# Designing an antibody Fv against a mannose-6-phosphate isomerase domain protein

The target was a bacterial mannose-6-phosphate isomerase type II C-terminal domain-containing protein.

Target sequence: MIVNPNSRLSWQFHNRRKEIWRVYKNSVGIIRSMDNNQNEMEILNEGDIIKFQTEERHRLVGLSDIGVVAEIWIHTDFNNPSDEQDIVRLQDDYSRN

Starting Fv, numbered sequentially along each chain: VH: EVQLVESGGGLVQPGGSLRLSCAASGFTLLYYAMHWVRQAPGKGLEWVASIIVFLIFTSYADSVKGRFTISADTSKNTAYLQMNSLRAEDTAVYYCARSYDLSFAYWGQGTLVTVSS VL: DIQMTQSPSSLSASVGDRVTITCRASQSIGNDLAWYQQKPGKAPKLLIYSGSKLASGVPSRFSGSRSGTDFTLTISSLQPEDFATYYCQQDYTFKYTFGQGTKVEIK

In silico complex, binder last:
């Protein structure tokens, strides 16, 4: 994942996966909550690693530099692995429809 | 079927080195967290090290940091634990494990490491 | 580091008894706790993950619950095959820690 300065990705969660994120380049912000309320932003520095639970709302936030984050999916339903349709977007800055 | 088979245990003198292997089958290890857990005779479980190959991520217990190195060879679907500067307190059965839903769901049968004069 | 404190360290029970084992985390870990069973000479076996979810193939007499930082493993009716040592383990951080174990013995 790449996030530009002063930009942010979707406020979203997943029902059939957990995620592990590692910051590869520069620093990024994250917002996380078990409910739909967006909490105060946390700062992650290069090399930091975190995990998100199923149904945990999360958002990647760009800071002063381009942020680069790698992610892996931890599927939680063996018979119905997570996919692109397991994204529940609650808010998206780029959605204009 | 997910299987993990440890090998490379044995008797080694203090200050010596040993490399453990964990041969995995039934999955490709690139995207899974892999772990080493040890158990000294008559004692409880102690986490030793973890690797997530895709994230280029490793973590170590303080008791082994700087002496042990976890690695993996994805072409052989095998994880390794390089143990250097071994001490008597490193004597244990060493298990490898793979996560499911972040918990250690799959375990090998273990390999015994004895560090003794 | 997150310390996991199990209690009791051992207990004696009879077949059919209700057995309760507790595990306390030294800080908030949400539901990021697992329970394992280990019999002598065998690898540990996952029983409960995410605090309360039953692992595949585990009998329904096993259950897990949480109150704050206190986690409980319950065996509703102890069976002969349940005499073993039980460990809790936090997976909240990438520096995993186990409780010291609870040995369940025949009375």
């Amino acid at each position: 994942m790449i996030v530009n300065p002063n930009s942010r990705l979707s406020w979203q969660f997943h029902n059939r996966r957990k995620e592990i994120w590692r910051v590869y380049k520069n620093s990024v912000g994250i917002i996380r909550s078990m409910d739909n309320n967006q909490n105060e932003m946390e700062i992650l520095n290069e090399g930091d690693i975190i995990k998100f639970q199923t149904e945990e709302r999360h958002r990647l936030v760009g800071l002063s530099d381009i942020g680069v984050v790698a992610e892996i999916w931890i599927h939680t339903d063996f018979n119905n692995p997570s996919d692109e349709q397991d994204i529940v977007r609650l808010q998206d800055d780029y959605s204009r429809n | 079927e997910v299987q993990l088979v440890e090998s490379g245990g044995g008797l080694v003198q203090p200050g010596g080195s040993l490399r453990l292997s964990c041969a995995a089958s039934g999955f490709t290890l690139l995207y899974y967290a892999m772990h080493w857990v040890r158990q000294a005779p008559g004692k409880g479980l102690e986490w030793v090290a973890s690797i997530i190959v895709f994230l280029i991520f490793t973590s170590y217990a303080d008791s082994v940091k700087g002496r042990f190195t976890i690695s993996a060879d994805t072409s052989k679907n095998t994880a390794y634990l390089q143990m250097n500067s071994l001490r008597a307190e490193d004597t244990a059965v060493y298990y490898c494990a793979r996560s499911y839903d972040l918990s250690f769901a799959y375990w090998g049968q273990g390999t015994l490491v004895t560090v003794s004069s | 580091d997150i310390q996991m404190t199990q209690s009791p360290s051992s207990l004696s029970a009879s077949v059919g008894d209700r057995v309760t084992i507790t595990c306390r985390a030294s800080q908030s870990i949400g539901n990021d706790l697992a329970w394992y069973q280990q019999k002598p000479g065998k690898a540990p076996k996952l029983l409960i993950y995410s605090g309360s979810k039953l692992a595949s193939g585990v009998p329904s007499r096993f259950s897990g619950s949480r109150s704050g930082t206190d986690f409980t493993l319950t065996i509703s009716s102890l069976q002969p095959e349940d005499f073993a040592t039980y460990y809790c383990q936090q997976d909240y951080t990438f520096k995993y820690t186990f409780g010291q174990g609870t040995k369940v013995e025949i009375k």

All structures and binding outcomes here were computed, not measured.

## Heavy CDR-H2 and the target strands

The first mutant was heavy I56->W, at a CDR-H2 position where isoleucine made a backbone hydrogen bond to target R22. Computed against the starting design, the substitution was positive for binding, and the mutant became the incumbent. Tryptophan kept the bond and also lay against target Y24. That extra contact may have helped, while the backbone bond did not appear to need a particular side chain.

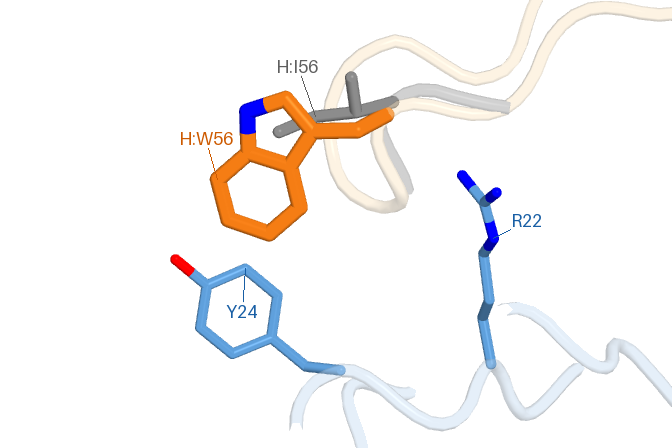
Heavy I56->W beside target R22 and Y24, with the old side chain gray, the new one orange and target residues blue. The close-ups each come from a single predicted structure, whose polar contacts are dashed; some don't hold up in repeat predictions, and the text doesn't count them.

Heavy L55->F replaced a leucine that rested on target I20, A70, E71 and I72 and made a backbone hydrogen bond to R22. The prediction left the incumbent as the better binder. Phenylalanine kept those contacts and spread onto target R22, Y24 and I49, but heavy I52 lost target I72, and heavy W56 lost both its bond and its packing. The larger ring probably gained surface at its neighbours' expense.

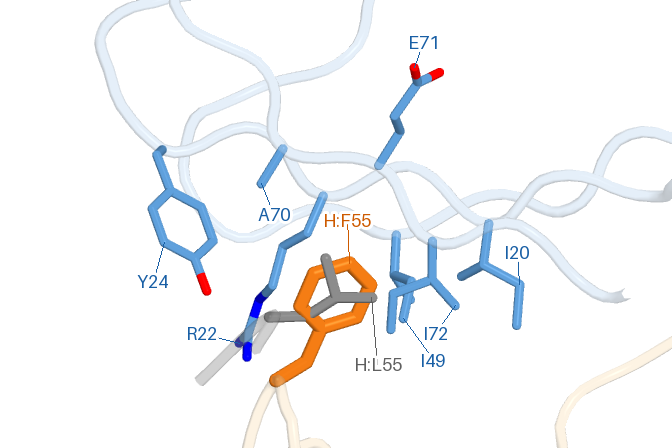
Heavy L55->F among target I20, R22, Y24, I49 and A70 to I72.

## Light-chain contacts and the heavy loops

Light D32->S changed a CDR-L1 aspartate that formed a salt bridge with target K51 and a hydrogen bond with Q53. Set against the incumbent, its predicted binding was judged far worse. The mutant could not be placed reliably on the target. Serine is shorter and uncharged, so loss of the pairing with lysine was a likely cause.

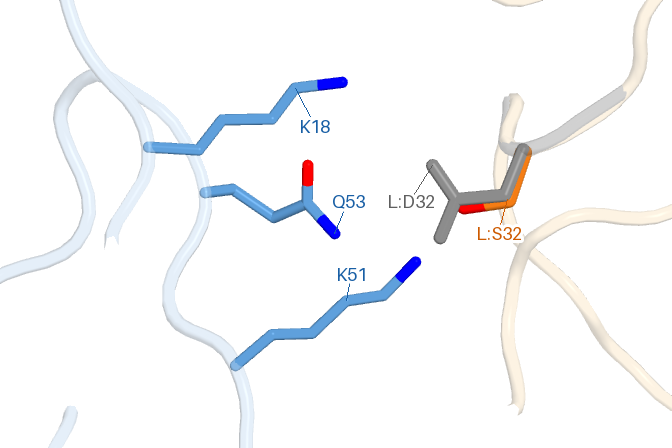
Light D32->S, laid onto the earlier design's pose, near target K18, K51 and Q53.

Next came heavy Y100->L + light Y49->I + light F94->G. Heavy Y100 in CDR-H3 leaned on target F78, light F94 in CDR-L3 covered target I20 and I49, and light Y49 in the framework had no lasting contact. With these substitutions, engagement was expected to be severely impaired. No dependable binding geometry emerged. Removing aromatic rings from separate hydrophobic patches could account for this, though the blame could not be divided.

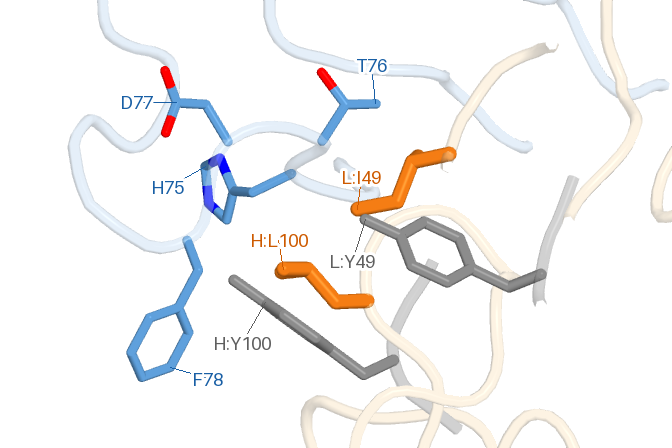
Heavy Y100->L and light Y49->I with target H75 to F78.

Heavy I52->V + heavy F57->L shrank two CDR-H2 side chains, the first seated on target I72 and the second on R22 and I49. The calculation showed a large regression from the incumbent. The position of the Fv was left uncertain. Both replacements were still hydrophobic, which suggested that size and shape mattered at one or both sites.

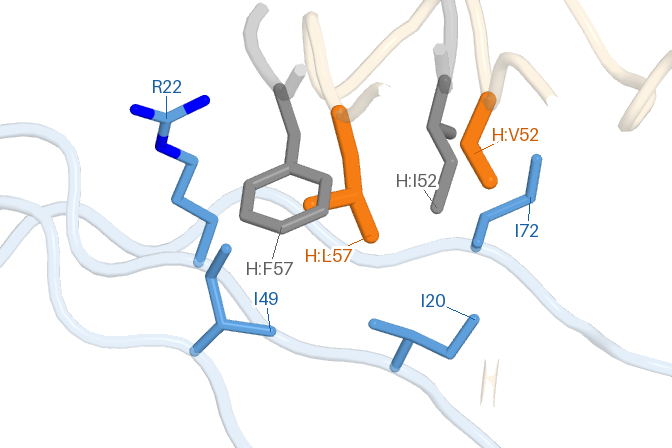
Heavy F57->L and heavy I52->V near target I20, R22, I49 and I72.

Heavy Y100->I + light Y92->N altered the tyrosine on target F78 and a CDR-L3 tyrosine with a backbone hydrogen bond to target K51. Computed against the incumbent, the pair was negative for binding, and the model settled on no trustworthy arrangement. A branched aliphatic side chain may have been a poor stand-in for the ring at heavy 100, but the light substitution could equally have contributed.

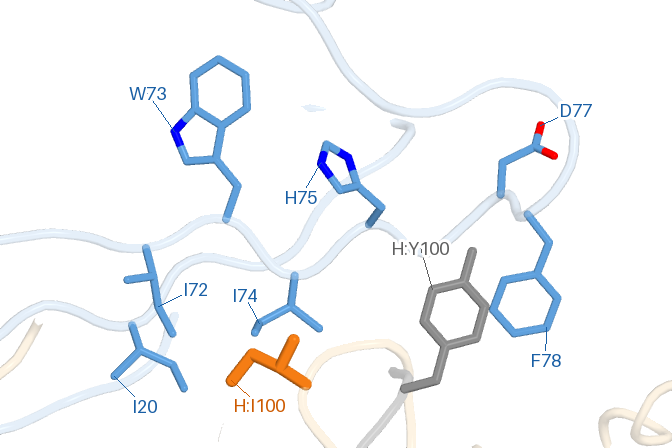
Heavy Y100->I, laid onto the earlier design's pose, with target I20, I72 to H75, D77 and F78.

## Heavy CDR-H3 and the target loop

Heavy Y100->F removed only the hydroxyl from the ring that touched target F78. This mutant was predicted to outperform the incumbent, and it was carried forward. Phenylalanine lay along target H75, T76, D77 and F78, and heavy L55 gained packing against target R22. The tyrosine had hydrogen-bonded to the target T76 backbone in the starting design, but no longer did in the W56 design. Without a polar tip to accommodate, the ring could plausibly sit closer to the loop.

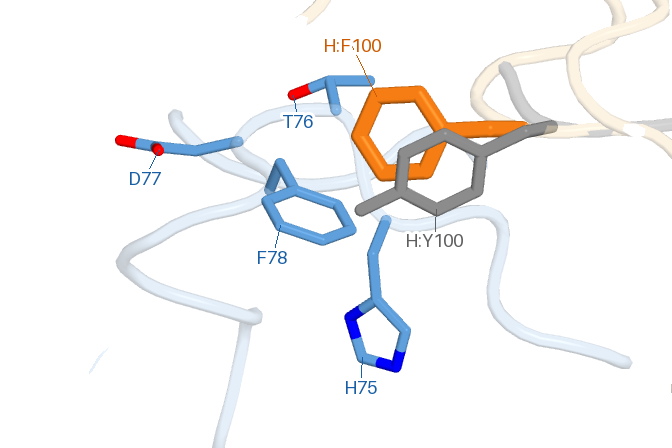
Heavy Y100->F alongside target H75, T76, D77 and F78.

Heavy D101->T changed the adjacent aspartate, which made a salt bridge with target K18 and rested against T76. Its modelled binding was judged far worse than the incumbent's, and no convincing complex was obtained. Threonine can hydrogen-bond but cannot balance a lysine's charge, so the carboxylate was probably an important anchor.

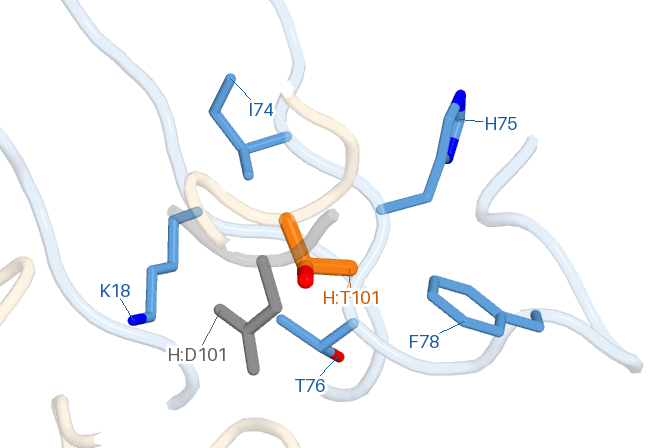
Heavy D101->T near target K18, I74, H75, T76 and F78.

## The rim and nearby polar contacts

Heavy A33->V + light A55->M enlarged alanines in CDR-H1 and CDR-L2, neither of which consistently reached the target. Engagement was predicted to be enhanced, and both substitutions entered the incumbent. The valine grazed target I74, while the methionine settled against target F78. Extending nonpolar side chains toward hydrophobic surface likely filled spare room, although neither was tested alone.

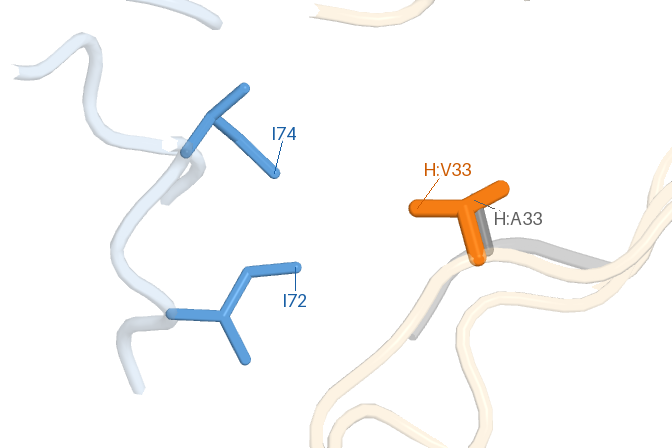
Heavy A33->V near target I72 and I74.

Heavy F54->Y added a hydroxyl to a CDR-H2 ring that only brushed target E71 and I72. The computed result was essentially no change from the incumbent, which was retained. Tyrosine made fuller contact with both residues, yet this brought no evident gain. The position seemed to tolerate either ring.

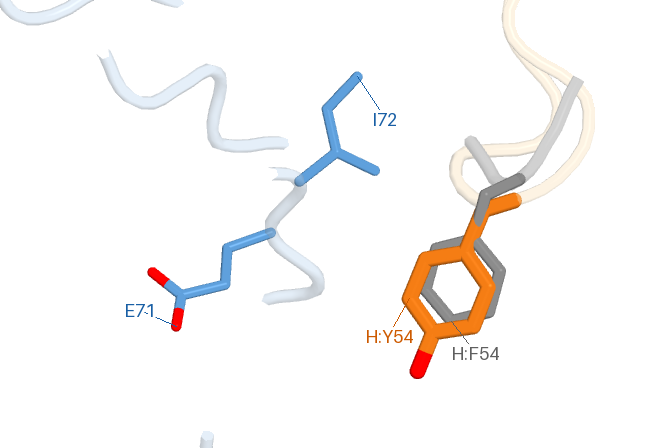
Heavy F54->Y beside target E71 and I72.

Heavy Y106->K + light D91->G replaced a CDR-H3 tyrosine in faint contact with target F78 and a CDR-L3 aspartate with a backbone hydrogen bond to target K51. The computed effect on binding was negative. The new lysine found no stable partner, while glycine kept the backbone bond. Heavy L102 gained contact with target K18, light F94 gained contact with target K51, and light K53 bonded to the target T76 backbone. However, light D32 lost its salt bridge to target K51. That loss may have outweighed the gains, but it could not be traced to either substitution.

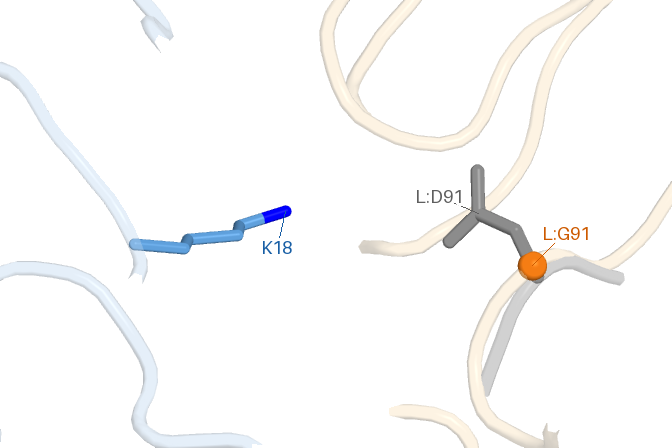
Light D91->G with target K18.

Heavy Y32->E + heavy F54->Y + heavy W56->R came next. Y32 in CDR-H1 had no persistent contact, F54 skimmed target E71 and I72, and W56 by then held only its backbone bond to target R22. The mutant was predicted to bind better than the incumbent and replaced it. Heavy E32 stayed clear of the target, Y54 rested on target I72, and R56 preserved the backbone bond. These contacts did not explain the gain. Since F54->Y alone had been neutral, the new charges or the combination may have mattered. Position 56 evidently did not require an aromatic ring.

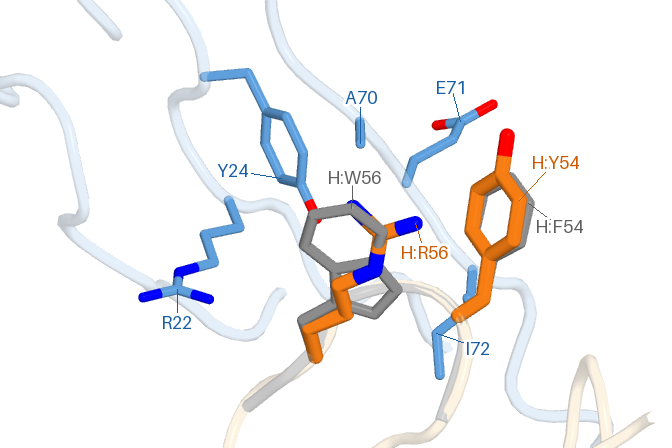
Heavy F54->Y and heavy W56->R near target R22, Y24 and A70 to I72.

## Aromatic and charged positions across both chains

Heavy F100->E + light S56->R changed the ring lying along target H75 to F78 and a CDR-L2 serine that just reached target F78. Predicted engagement was greatly impaired. The glutamate kept only target F78, and the arginine made no sustained contact. Trading a broad nonpolar face for a negative charge near target D77 was the likelier cause, though the arginine's share was unknown.

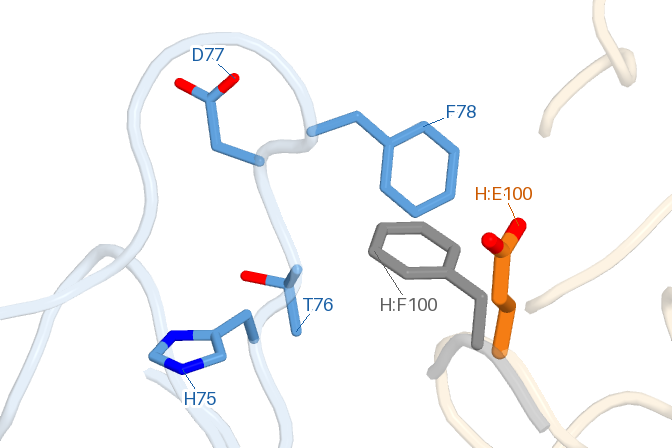
Heavy F100->E alongside target H75 to F78.

Light D32->S was tried again in the current incumbent, where the aspartate formed salt bridges with both target K18 and K51 and hydrogen-bonded to Q53. The model showed a regression from the incumbent. This time the complex could be placed, and serine retained only a glancing contact with target Q53. The penalty was milder than before, perhaps because the rest of the interface had improved, but both results pointed to a need for negative charge here.

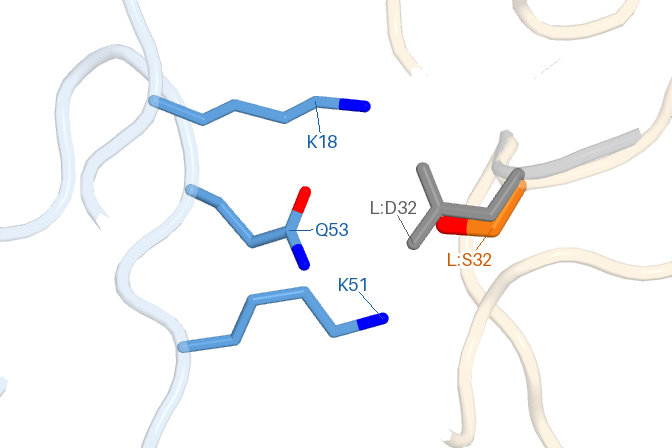
Light D32->S near target K18, K51 and Q53.

Heavy F57->W + heavy Y106->F enlarged the ring on target R22 and I49 and removed the hydroxyl from the ring at the fringe of target F78. Computed against the incumbent, this was negative for binding. Both new residues touched the same partners as before, so the contacts offered no explanation. A poorer fit of the bulky indole was one untested possibility.

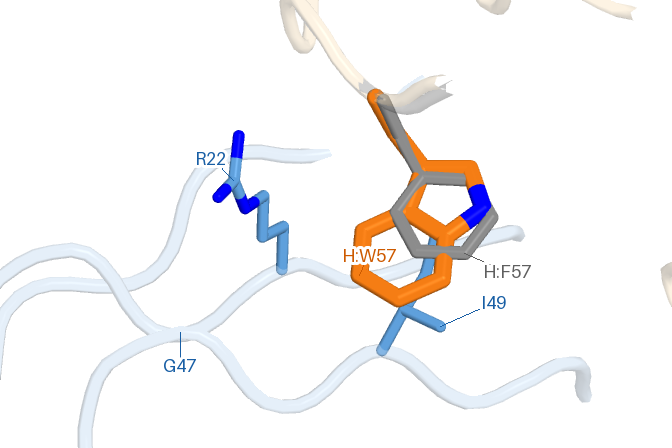
Heavy F57->W near target R22, G47 and I49.

Heavy D101->G + light K53->E changed the aspartate paired with target K18 and resting on T76, along with a CDR-L2 lysine that hydrogen-bonded to the target T76 backbone. The incumbent was expected to remain the better binder. Glycine came only marginally into contact with target K18, I74 and H75, and glutamate held no regular contact. The lost salt bridge was a plausible cause, as with D101->T. Glutamate also could not replace lysine as a hydrogen-bond donor, so both substitutions may have cost something.

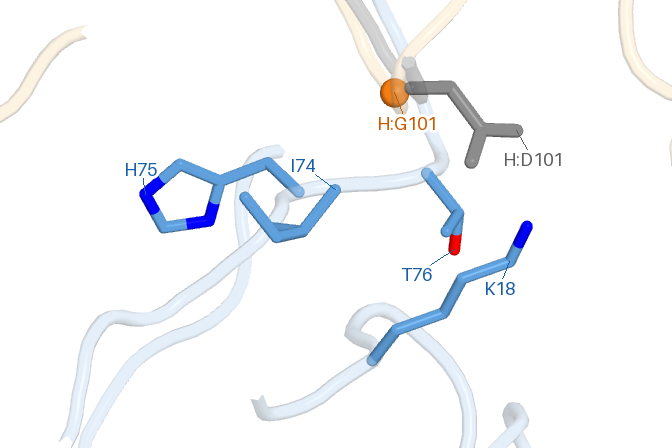
Heavy D101->G near target K18, I74, H75 and T76.

Light G51->A added a methyl group at a CDR-L2 position with no consistent target contact. Its predicted binding was judged about equivalent, and the incumbent was kept. Alanine also stayed away from the target, which probably explained the indifference.

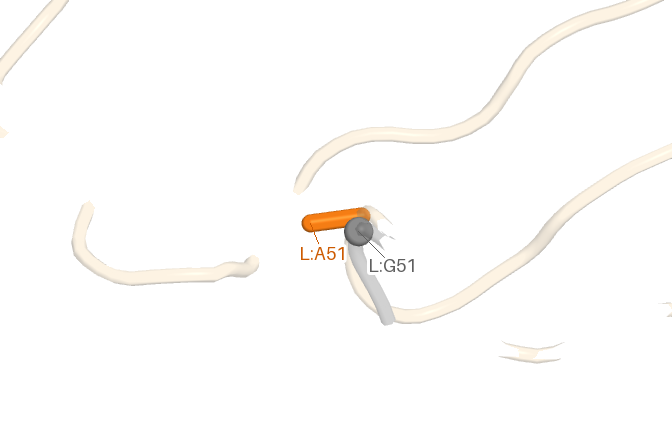
Light G51->A, with no target residue close enough to be drawn.

## The whole interface

The best design was the incumbent established by heavy Y32->E + heavy F54->Y + heavy W56->R. Relative to the start, it carried heavy Y32->E + A33->V + F54->Y + I56->R + Y100->F and light A55->M. It was predicted to bind far better than the starting Fv, with a confidently modelled interface, although heavy V33 and light M55 were not among its firm contacts.

Final Fv: VH: EVQLVESGGGLVQPGGSLRLSCAASGFTLLYEVMHWVRQAPGKGLEWVASIIVYLRFTSYADSVKGRFTISADTSKNTAYLQMNSLRAEDTAVYYCARSFDLSFAYWGQGTLVTVSS VL: DIQMTQSPSSLSASVGDRVTITCRASQSIGNDLAWYQQKPGKAPKLLIYSGSKLMSGVPSRFSGSRSGTDFTLTISSLQPEDFATYYCQQDYTFKYTFGQGTKVEIK

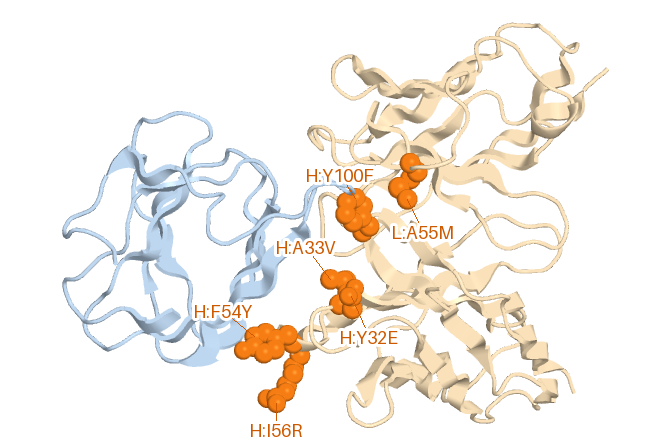
The whole final complex, with the target pale blue, the binder pale orange and side chains that differ from the start as orange spheres.

## What this target wants from a binder

The predictions favored acidic side chains facing the target's lysines: heavy D101 against K18, and light D32 against K18 and K51. Replacing either alone with a small neutral polar residue weakened predicted binding. Backbone hydrogen bonds from light D91 and Y92 also held target K51.

On the target strands, the models favored well-fitted hydrophobic residues. Heavy I52, L55 and F57 and light F94 together covered target I20, R22, I49 and A70 to I72, while heavy L102 met target K51 and I74. Leucine suited heavy 55 better than phenylalanine, and mutants that shrank heavy 52, heavy 57 or light 94, or enlarged heavy 57, all fared worse, though always with other substitutions present. Heavy 54 accepted either phenylalanine or tyrosine, and heavy 56 kept its backbone bond to target R22 with very different side chains.

Along target H75 to F78, the predictions favored phenylalanine at heavy 100, with light K53 donating a hydrogen bond to the T76 backbone. Mutants carrying an aliphatic or acidic residue at heavy 100 all lost ground, again in combination. Overall, the predictions argued against removing the acidic anchors, stripping rings from the hydrophobic patches, or adding bulk that displaced neighbouring contacts.